# Substitutions in a minibinder against a bacterial SRPBCC family protein

Target sequence: MIQGVTISFLNTAVSRSFRSPCSHIWELLTDTATWPRWGPSVKAVECGNRFIRQGTEGRVKTAGGIWLPFIITGYDEGRFWSWKVAGIPATGHRLEPRGDGLCQLTFEVPLLAAPYAYICKIALDRIAGILE

Starting binder: DLLRDFVLFNSIAVYSLYEEPGHEDEAAAALRLLARMIARMLGKSDEEAEELYERMSKKLRRAEDLEEFIRDVEEEVERFRRQ

Predicted starting complex, target first:
């Protein structure tokens, strides 16, 4: 097992360390074509840009077939991005180098969306499967 | 309505977990958390939240699609608000 999932505070953050350069994880996280592979709530993506940046807009198809609009509201190249979905603040995605070839990925889940922490836990497991 | 939007958005999370085999435990945990959050927003007890969870869980198991689940949950939450 590469690393366990950590819930570090009452803010519903969910983390996992990977034996992978942060740059490789960043490319995965920002490549909208991959989102359905690791995001359990994302079945499809419609976006004019394959790779997201600050202000990128698009739509994601949820389980159940409903399309919801999104916009990237926070973006710090190689380190962090966050978004709103259907006008509601959604997850933040933070990478932190840990040394020795390790990179920690943290999903930051807003308190009003705390049930999404369980989706994020599964997403971390799927990302591990992709990278290994 | 803040409560309605809150319930809608988080019900999508629960359904997303439930519709995939193998994530039933996560779906149940997410639904229980949602019930607790609703109860806190409405000034209800943790015991009352567990009762809401059980009613919503029955609706989840019976729903044929997301829209039915959302409709049923909204109805249960409205009933819960009034008790």
């Amino acid at each position: 097992m590469i690393q366990g999932v950590t819930i570090s505070f009452l803010n519903t953050a969910v983390s996992r360390s990977f034996r992978s350069p942060c740059s490789h994880i960043w490319e995965l996280l920002t490549d909208t074509a991959t989102w359905p592979r690791w995001g359990p709530s994302v079945k499809a993506v419609e976006c004019g840009n394959r790779f997201i940046r600050q202000g990128t807009e698009g739509r994601v198809k949820t389980a159940g077939g409903i399309w919801l609009p999104f916009i990237i509201t926070g973006y710090d190249e190689g380190r962090f991005w966050s978004w709103k979905v259907a006008g509601i603040p959604a997850t933040g995605h933070r990478l932190e180098p840990r040394g020795d070839g390790l990179c920690q990925l943290t999903f930051e889940v807003p308190l009003l969306a705390a049930p999404y922490a369980y989706i994020c836990k599964i997403a971390l497991d799927r990302i591990a499967g992709i990278l290994e | 309505d803040l409560l309605r939007d809150f319930v809608l958005f988080n019900s999508i999370a629960v359904y997303s977990l439930y519709e995939e085999p193998g994530h039933e435990d996560e779906a149940a945990a997410a639904l229980r958390l949602l019930a607790r959050m609703i109860a806190r927003m409405l000034g209800k007890s943790d015991e009352e939240a567990e009762e809401l969870y059980e009613r919503m869980s029955k609706k989840l198991r019976r729903a044929e699609d997301l829209e039915e689940f959302i409709r049923d949950v909204e109805e249960e939450v409205e009933r819960f608000r009034r008790q």

Every structure and effect described here comes from computational prediction, not from measurement.

## Mutant 1

Problem: True or false: relative to the starting binder, our first baseline, p.Glu19Leu/p.Glu26Ala is predicted to favor binding.

Solution: False; it is predicted to disfavor binding strongly. In binder helix 1, Leu19 keeps Glu19's contact with target Ala63 but loses its hydrogen bond to the backbone of target Gly64. In helix 2, Glu26 lies against target Tyr118 and Ile122, whereas the short Ala26 only grazes Tyr118. Either loss could matter, and the baseline stays.

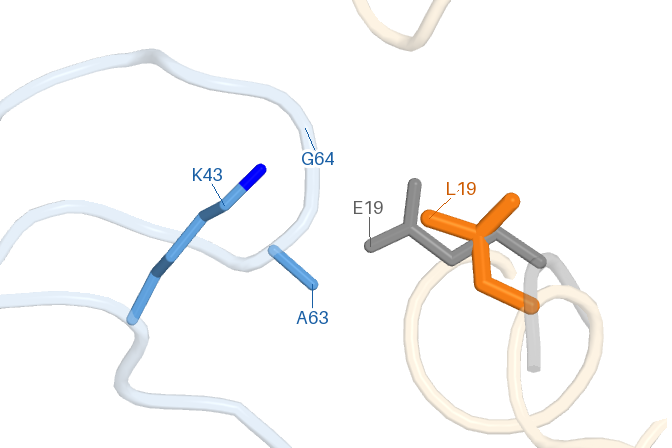
Close-up of p.Glu19Leu, with the old side chain gray, the new one orange, and target Lys43, Ala63 and Gly64 blue. Dashes in these pictures mark polar contacts in a single prediction; the description keeps to bonds found in a majority of the models.

## Mutant 2

Problem: Is predicted binding lower or higher after p.Phe6Ala/p.Ser16Thr?

Solution: Higher. In helix 1, Ser16 meets only target Ser41, while Thr16 also reaches Pro40, Ala63 and Ile119, suggesting that its extra methyl group fills a small hollow. Ala6 gives up most of Phe6's contact with target Leu112, and binder Glu19 loses its hydrogen bond to target Gly64. Threonine is a plausible source of the gain, though the substitutions arrive together. Both enter the baseline.

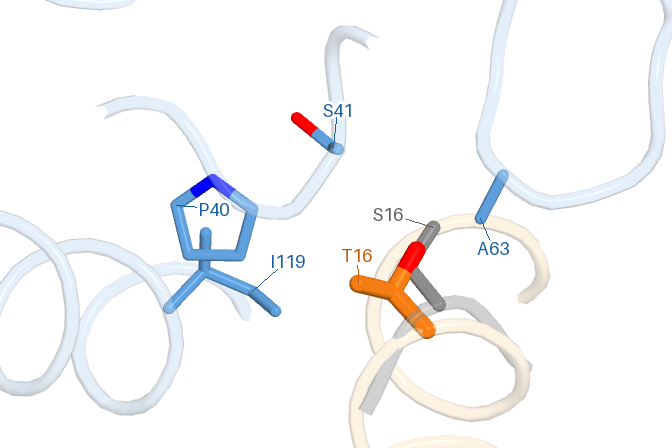
The p.Ser16Thr substitution with target Pro40, Ser41, Ala63 and Ile119.

## Mutant 3

Problem: Does p.Ala6Gly/p.Phe9Met bring about stronger predicted binding than the baseline's?

Solution: No; predicted binding roughly matches the baseline, which is kept. Gly6, like Ala6, only brushes target Leu112. A turn along helix 1, Met9 trades the aromatic ring's contacts with target Ala90, Ala113 and Tyr116 for contact with Ile88. One hydrophobic arrangement may simply replace another.

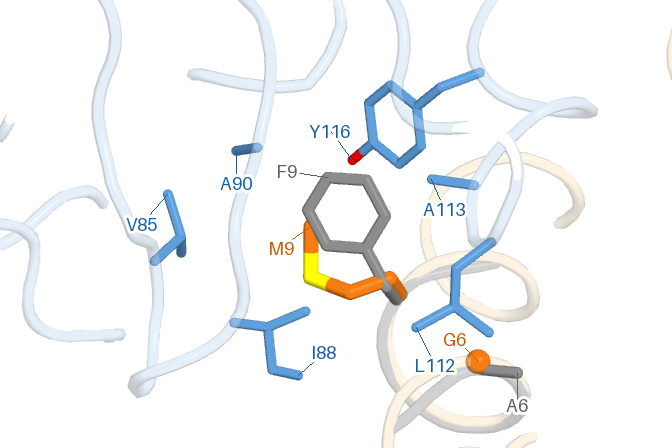
The p.Ala6Gly/p.Phe9Met pair with target Ile88, Ala90, Leu112, Ala113 and Tyr116.

## Mutant 4

Problem: How does predicted affinity change with p.Met41Arg/p.Glu64Gly?

Solution: Predicted affinity holds steady. Met41 in helix 2 skims target Leu112, and Arg41 finds no lasting partner on the target. Binder loop position 64 stays off the interface as either glutamate or glycine. Such peripheral locations probably explain why large chemical changes matter so little. Neither is adopted.

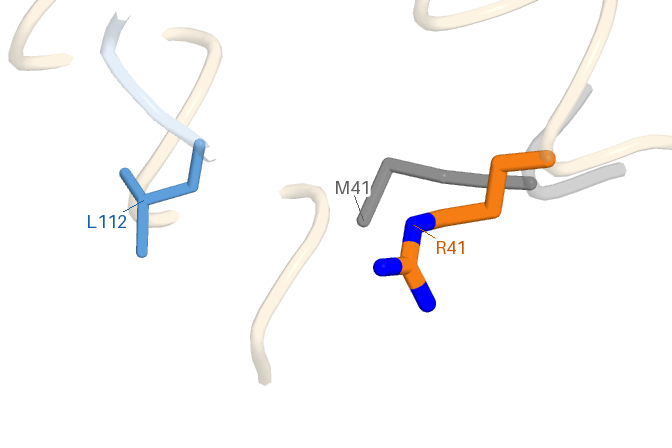
The p.Met41Arg substitution with target Leu112.

## Mutant 5

Problem: True or false: relative to the baseline, p.Asp5Trp/p.Glu26Val is expected to favor binding.

Solution: False; expected binding is much weaker, and the pair is dropped. Trp5 in helix 1 still meets target Ile88, and Val26 in helix 2 still meets target Tyr118. Elsewhere, binder Ile12 loses target Thr62 and binder Leu17 loses target Tyr118. The bulky indole or the branched valine may shift how the helices sit, so added hydrophobicity need not improve the fit.

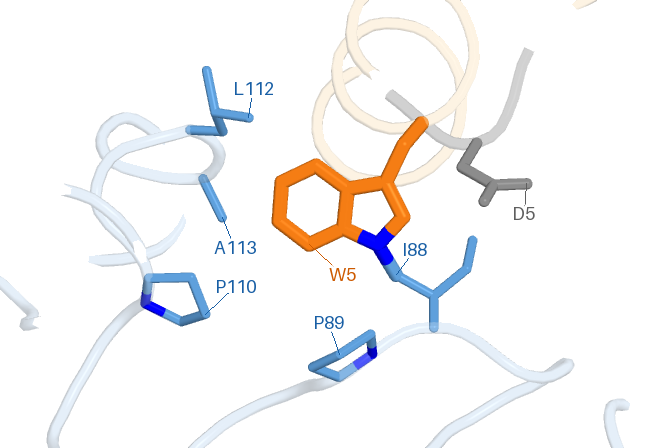
The p.Asp5Trp substitution with target Ile88, Pro89, Pro110, Leu112 and Ala113.

## Mutant 6

Problem: Is modelled binding lower or higher after p.Glu19Pro/p.Glu67Asn?

Solution: Lower, so the baseline stands. Asn67 in helix 4 preserves the contact with target Ile66. Pro19 loses a faint contact with target Ala63, and its neighbor Glu20 loses a salt bridge to target Lys43. Proline restricts the backbone and lacks an amide hydrogen, so it may distort the end of helix 1 and misplace that glutamate.

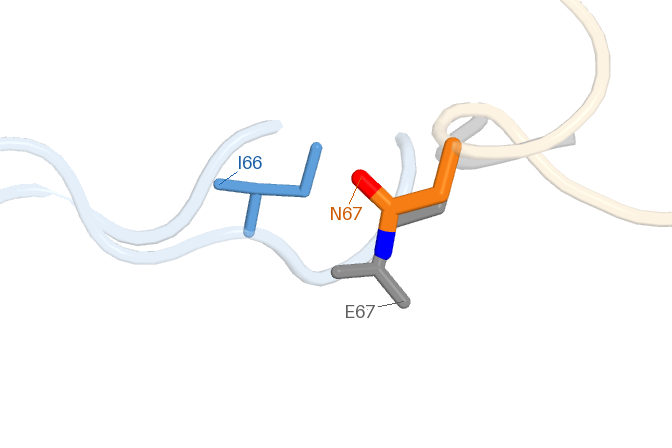
The p.Glu67Asn substitution with target Ile66.

## Mutant 7

Problem: Does p.Ala13Gly/p.Ala30Leu strengthen predicted binding?

Solution: No, predicted binding weakens sharply, and both alanines stay. Ala13 in helix 1 rests against target Tyr116, which Gly13 hardly reaches. Leu30 in helix 2 keeps target Tyr118 and adds Pro115, but binder Ile12, His23 and Ala29 lose target Thr62, Ile122 and Tyr118, respectively. Glycine may loosen its helix, or leucine may crowd a closely fitted spot.

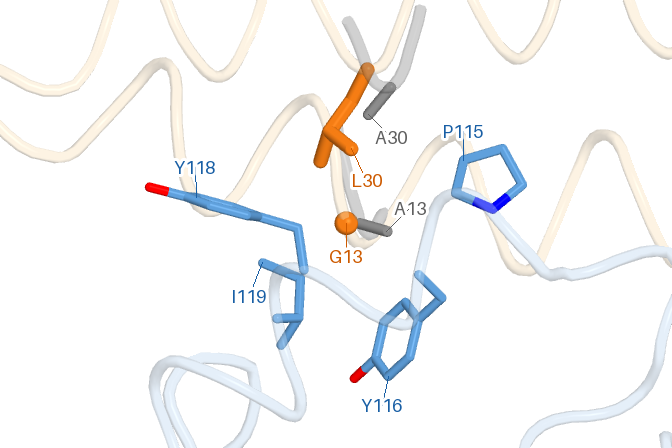
The p.Ala13Gly/p.Ala30Leu pair with target Pro115, Tyr116, Tyr118 and Ile119.

## Mutant 8

Problem: What change in predicted affinity results from p.Leu17Val/p.Glu20Gly?

Solution: Predicted affinity falls steeply. Glu20, in the loop after helix 1, forms salt bridges with target Lys43 and Arg126, and glycine removes both, although binder Glu19 picks up Lys43. Val17 keeps Leu17's contacts with target Tyr118 and Ile119 and adds Ile122. The lost charge is an obvious suspect, but valine's poorer fit to helical backbones may also count. The baseline is unchanged.

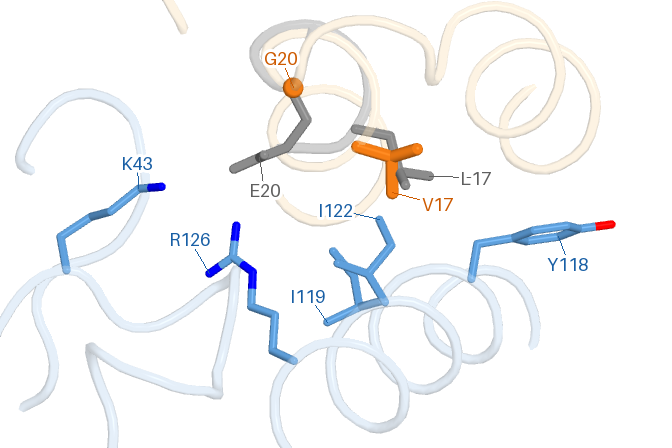
The p.Leu17Val/p.Glu20Gly pair with target Lys43, Tyr118, Ile119, Ile122 and Arg126.

## Mutant 9

Problem: True or false: relative to the baseline, p.Phe9Met/p.Glu19Gln is predicted to favor binding.

Solution: True, and both helix 1 substitutions join the baseline. Met9 again leaves target Ala90, Ala113 and Tyr116 for Ile88, while Gln19 gives up a glancing contact with target Ala63. Met9 brings no gain alongside Gly6 in mutant 3, so either removing the charge at position 19 helps or Gly6 masks a benefit of methionine. The contacts do not settle which.

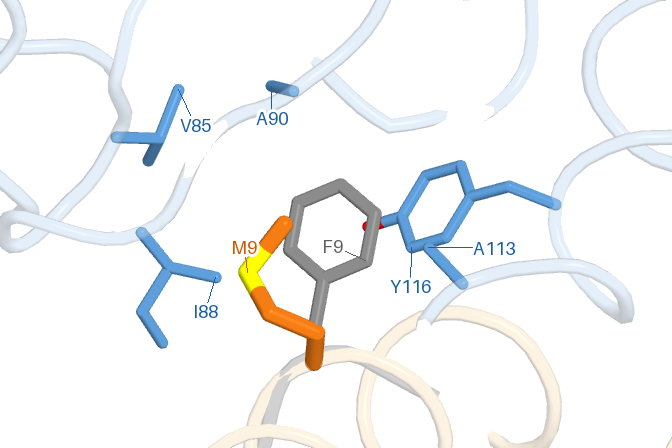
The p.Phe9Met substitution with target Val85, Ile88, Ala90, Ala113 and Tyr116.

## Mutant 10

Problem: Is computed binding lower or higher after p.Asn10Ser/p.Ala30Gln?

Solution: Much lower, and neither substitution is kept. Asn10 in helix 1 hydrogen-bonds to the backbone of target Leu112 and touches Ala113 and Pro115; the shorter Ser10 retains only Pro115. Gln30 in helix 2 meets target Pro115 in place of Tyr118, and binder Glu20 loses its bridge to target Lys43. A missing polar anchor and crowding at position 30 may both contribute.

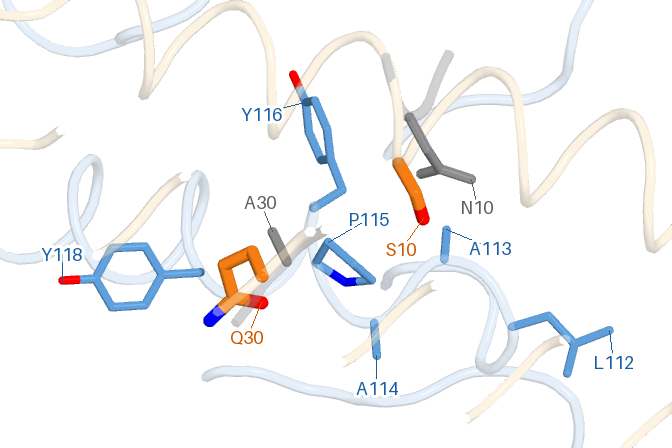
The p.Asn10Ser/p.Ala30Gln pair with target Leu112, Ala113, Pro115 and Tyr118.

## Mutant 11

Problem: Does p.Ala6Gly/p.Ala30Gln give stronger modelled binding than the baseline?

Solution: No, modelled binding weakens greatly, so the baseline remains. Gly6 loosens the contact with target Leu112, and Gln30 again exchanges target Tyr118 for Pro115. Binder Ile12, Glu20 and Ala29 lose target Thr62, Lys43 and Tyr118, respectively. Since Gly6 is tolerated in mutant 3, glutamine is the likelier cause. Together with mutants 7 and 10, this suggests that position 30 has little spare room.

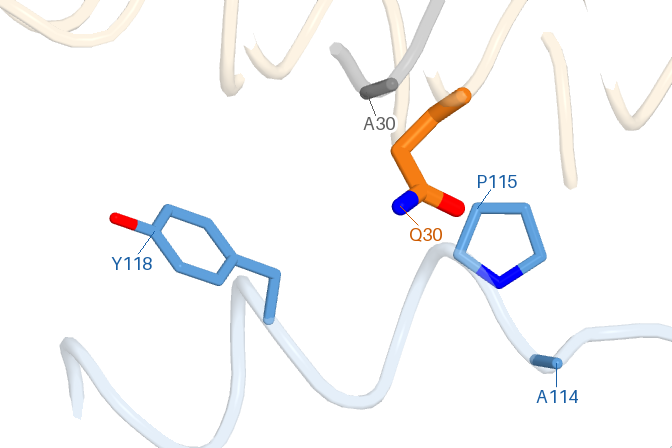
The p.Ala30Gln substitution with target Ala114, Pro115 and Tyr118.

## Mutant 12

Problem: How does predicted affinity respond to p.Asn10Ser/p.Met37Leu?

Solution: Predicted affinity falls, and the pair is set aside. Ser10 again lacks the hydrogen bond to target Leu112 and the contact with Ala113. In helix 2, Met37 spans target Leu112 and Pro115, but Leu37 reaches only Pro115. Both replacements may be too short for this target loop, and a firmer contact from binder Met41 to Leu112 apparently does not compensate.

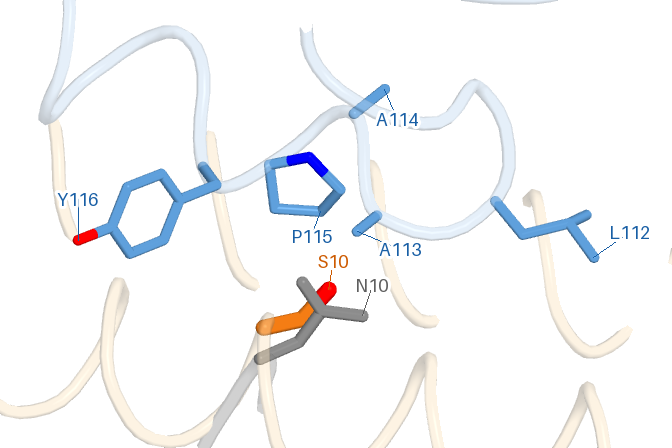
The p.Asn10Ser substitution with target Leu112 through Tyr116.

## Mutant 13

Problem: True or false: compared with the baseline, p.Leu17Ile/p.Arg62Glu is expected to favor binding.

Solution: False; it is expected to disfavor binding heavily and is not adopted. The contacts do not explain this: Ile17 in helix 1 still meets target Tyr118 and Ile119, and binder position 62 in helix 3 stays off the interface. Branching next to the backbone, shared with Val17 in mutant 8, may suit the site poorly, or the charge reversal may disturb the binder itself.

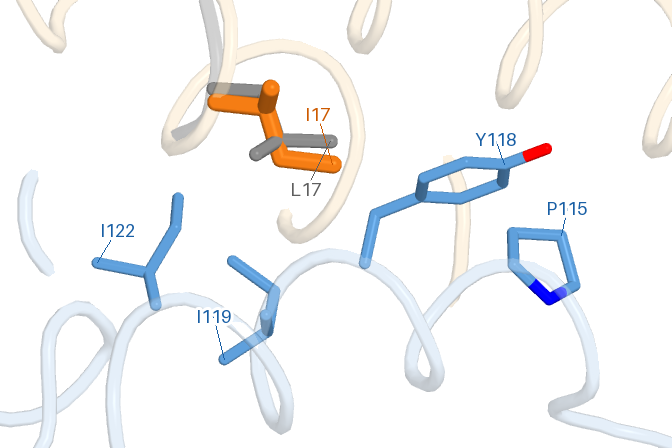
The p.Leu17Ile substitution with target Pro115, Tyr118, Ile119 and Ile122.

## Mutant 14

Problem: Is predicted binding lower or higher after p.Leu34Tyr/p.Glu67Leu?

Solution: Neither; it is essentially the same, and the baseline is retained. Tyr34 in helix 2 only skirts target Pro115, as leucine does, and Leu67 in helix 4 takes over glutamate's contact with target Ile66. Binder Met41 gains target Leu112, while binder Glu20 loses its bridge to target Lys43, which suggests that this bridge alone is not decisive.

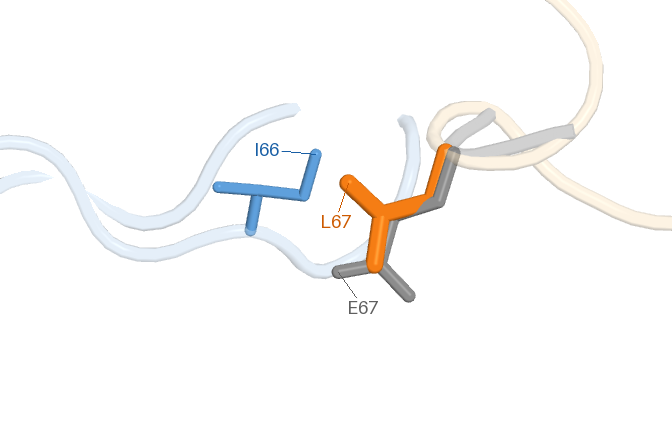
The p.Glu67Leu substitution with target Ile66.

## Mutant 15

Problem: Does p.Asn10Ser/p.Ala29Pro bring about stronger computed binding?

Solution: No, computed binding weakens, and the baseline holds. Ser10 once more forfeits the hydrogen bond to target Leu112. Pro29 keeps little of Ala29's contact with target Tyr118 and may strain helix 2. Every mutant carrying Ser10 fares worse, which points to a role for asparagine's amide, although serine is never tested alone.

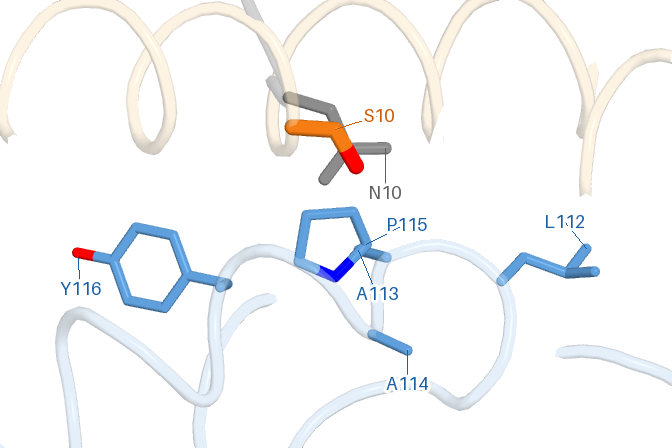
The p.Asn10Ser substitution with target Leu112, Ala113, Ala114, Pro115 and Tyr116.

## Mutant 16

Problem: What happens to predicted affinity with p.Ala13Leu/p.Leu33Phe?

Solution: Predicted affinity falls, so neither is carried forward. Leu13 in helix 1 adds target Pro115 and Ile119 to alanine's Tyr116 contact, and Phe33 in helix 2 keeps target Ala114 and Pro115. However, binder Asn10 and Met37 lose target Pro115, and binder Ala30 shifts from target Tyr118 to Pro115. The larger side chains may win their place by displacing their neighbors.

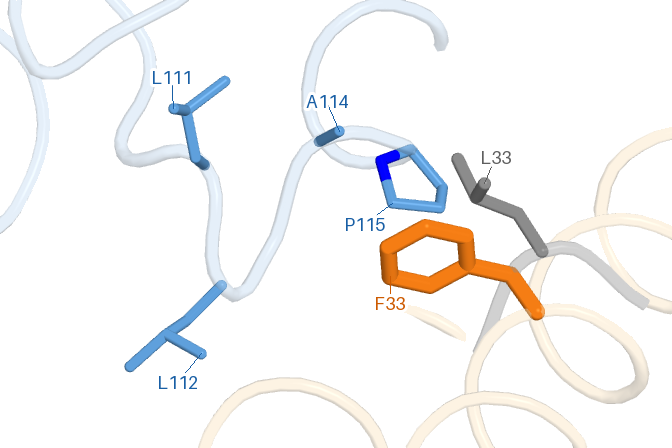
The p.Leu33Phe substitution with target Leu111, Leu112, Ala114 and Pro115.

## Mutant 17

Problem: True or false: relative to the baseline, p.Thr16Ser/p.Ala29Pro is predicted to favor binding.

Solution: False; it is predicted to disfavor binding, and the baseline stays. Without threonine's methyl group, Ser16 keeps target Ser41 but loses Pro40, Ala63 and Ile119, mirroring mutant 2. Pro29 maintains contact with target Tyr118 here, yet could still strain helix 2, so the decline cannot be assigned to serine alone.

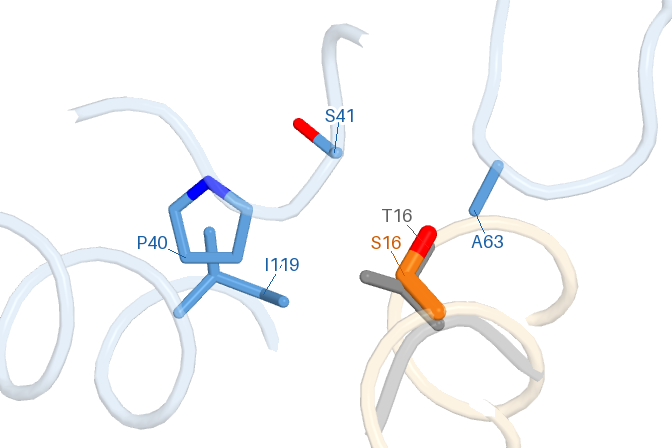
The p.Thr16Ser substitution with target Pro40, Ser41, Ala63 and Ile119.

## What this target wants from a binder

The best design is mutant 9, which carries p.Phe6Ala/p.Phe9Met/p.Ser16Thr/p.Glu19Gln relative to the start. It has stronger predicted binding than the starting binder and a confidently modelled interface.

Final sequence: DLLRDAVLMNSIAVYTLYQEPGHEDEAAAALRLLARMIARMLGKSDEEAEELYERMSKKLRRAEDLEEFIRDVEEEVERFRRQ

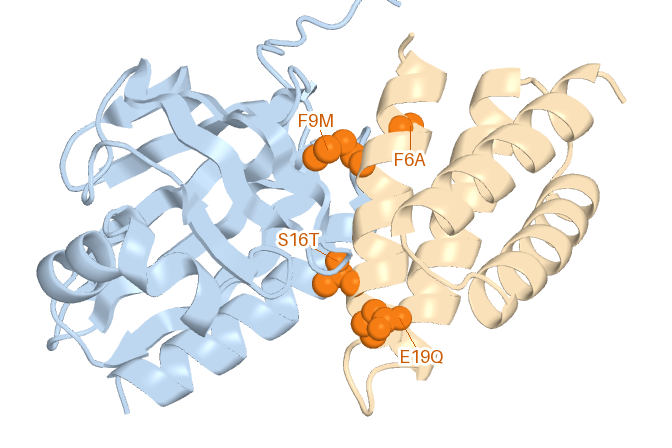
The final complex, with the target pale blue, the binder pale orange and side chains that differ from the start as orange spheres.

The predictions favor a binder whose first two helices fit closely around the target's Leu112 loop and the helix running from Ala114 to Arg126. On binder helix 1, they favor an amide at Asn10 to bond with the target's Leu112 backbone, a small Ala13 against target Tyr116, Thr16 between target Pro40, Ser41, Ala63 and Ile119, and Leu17 against target Tyr118 and Ile119. Flexible Met9 by target Ile88 does well when paired with neutral Gln19. In the following binder loop, acidic Glu20 complements target Lys43 and Arg126.

On helix 2, they favor Glu26 and the small Ala29 and Ala30 around target Tyr118, with hydrophobic Leu33 and Met37 covering target Pro115. Binder positions 34, 41, 64 and 67 appear more tolerant.

Because the substitutions come in pairs, these preferences remain inferences. The predictions argue against extra bulk at binder positions 13 and 30, glycine at 13 or 20, a shorter side chain at 10, branching next to the backbone at 17, and proline within the contacting helices.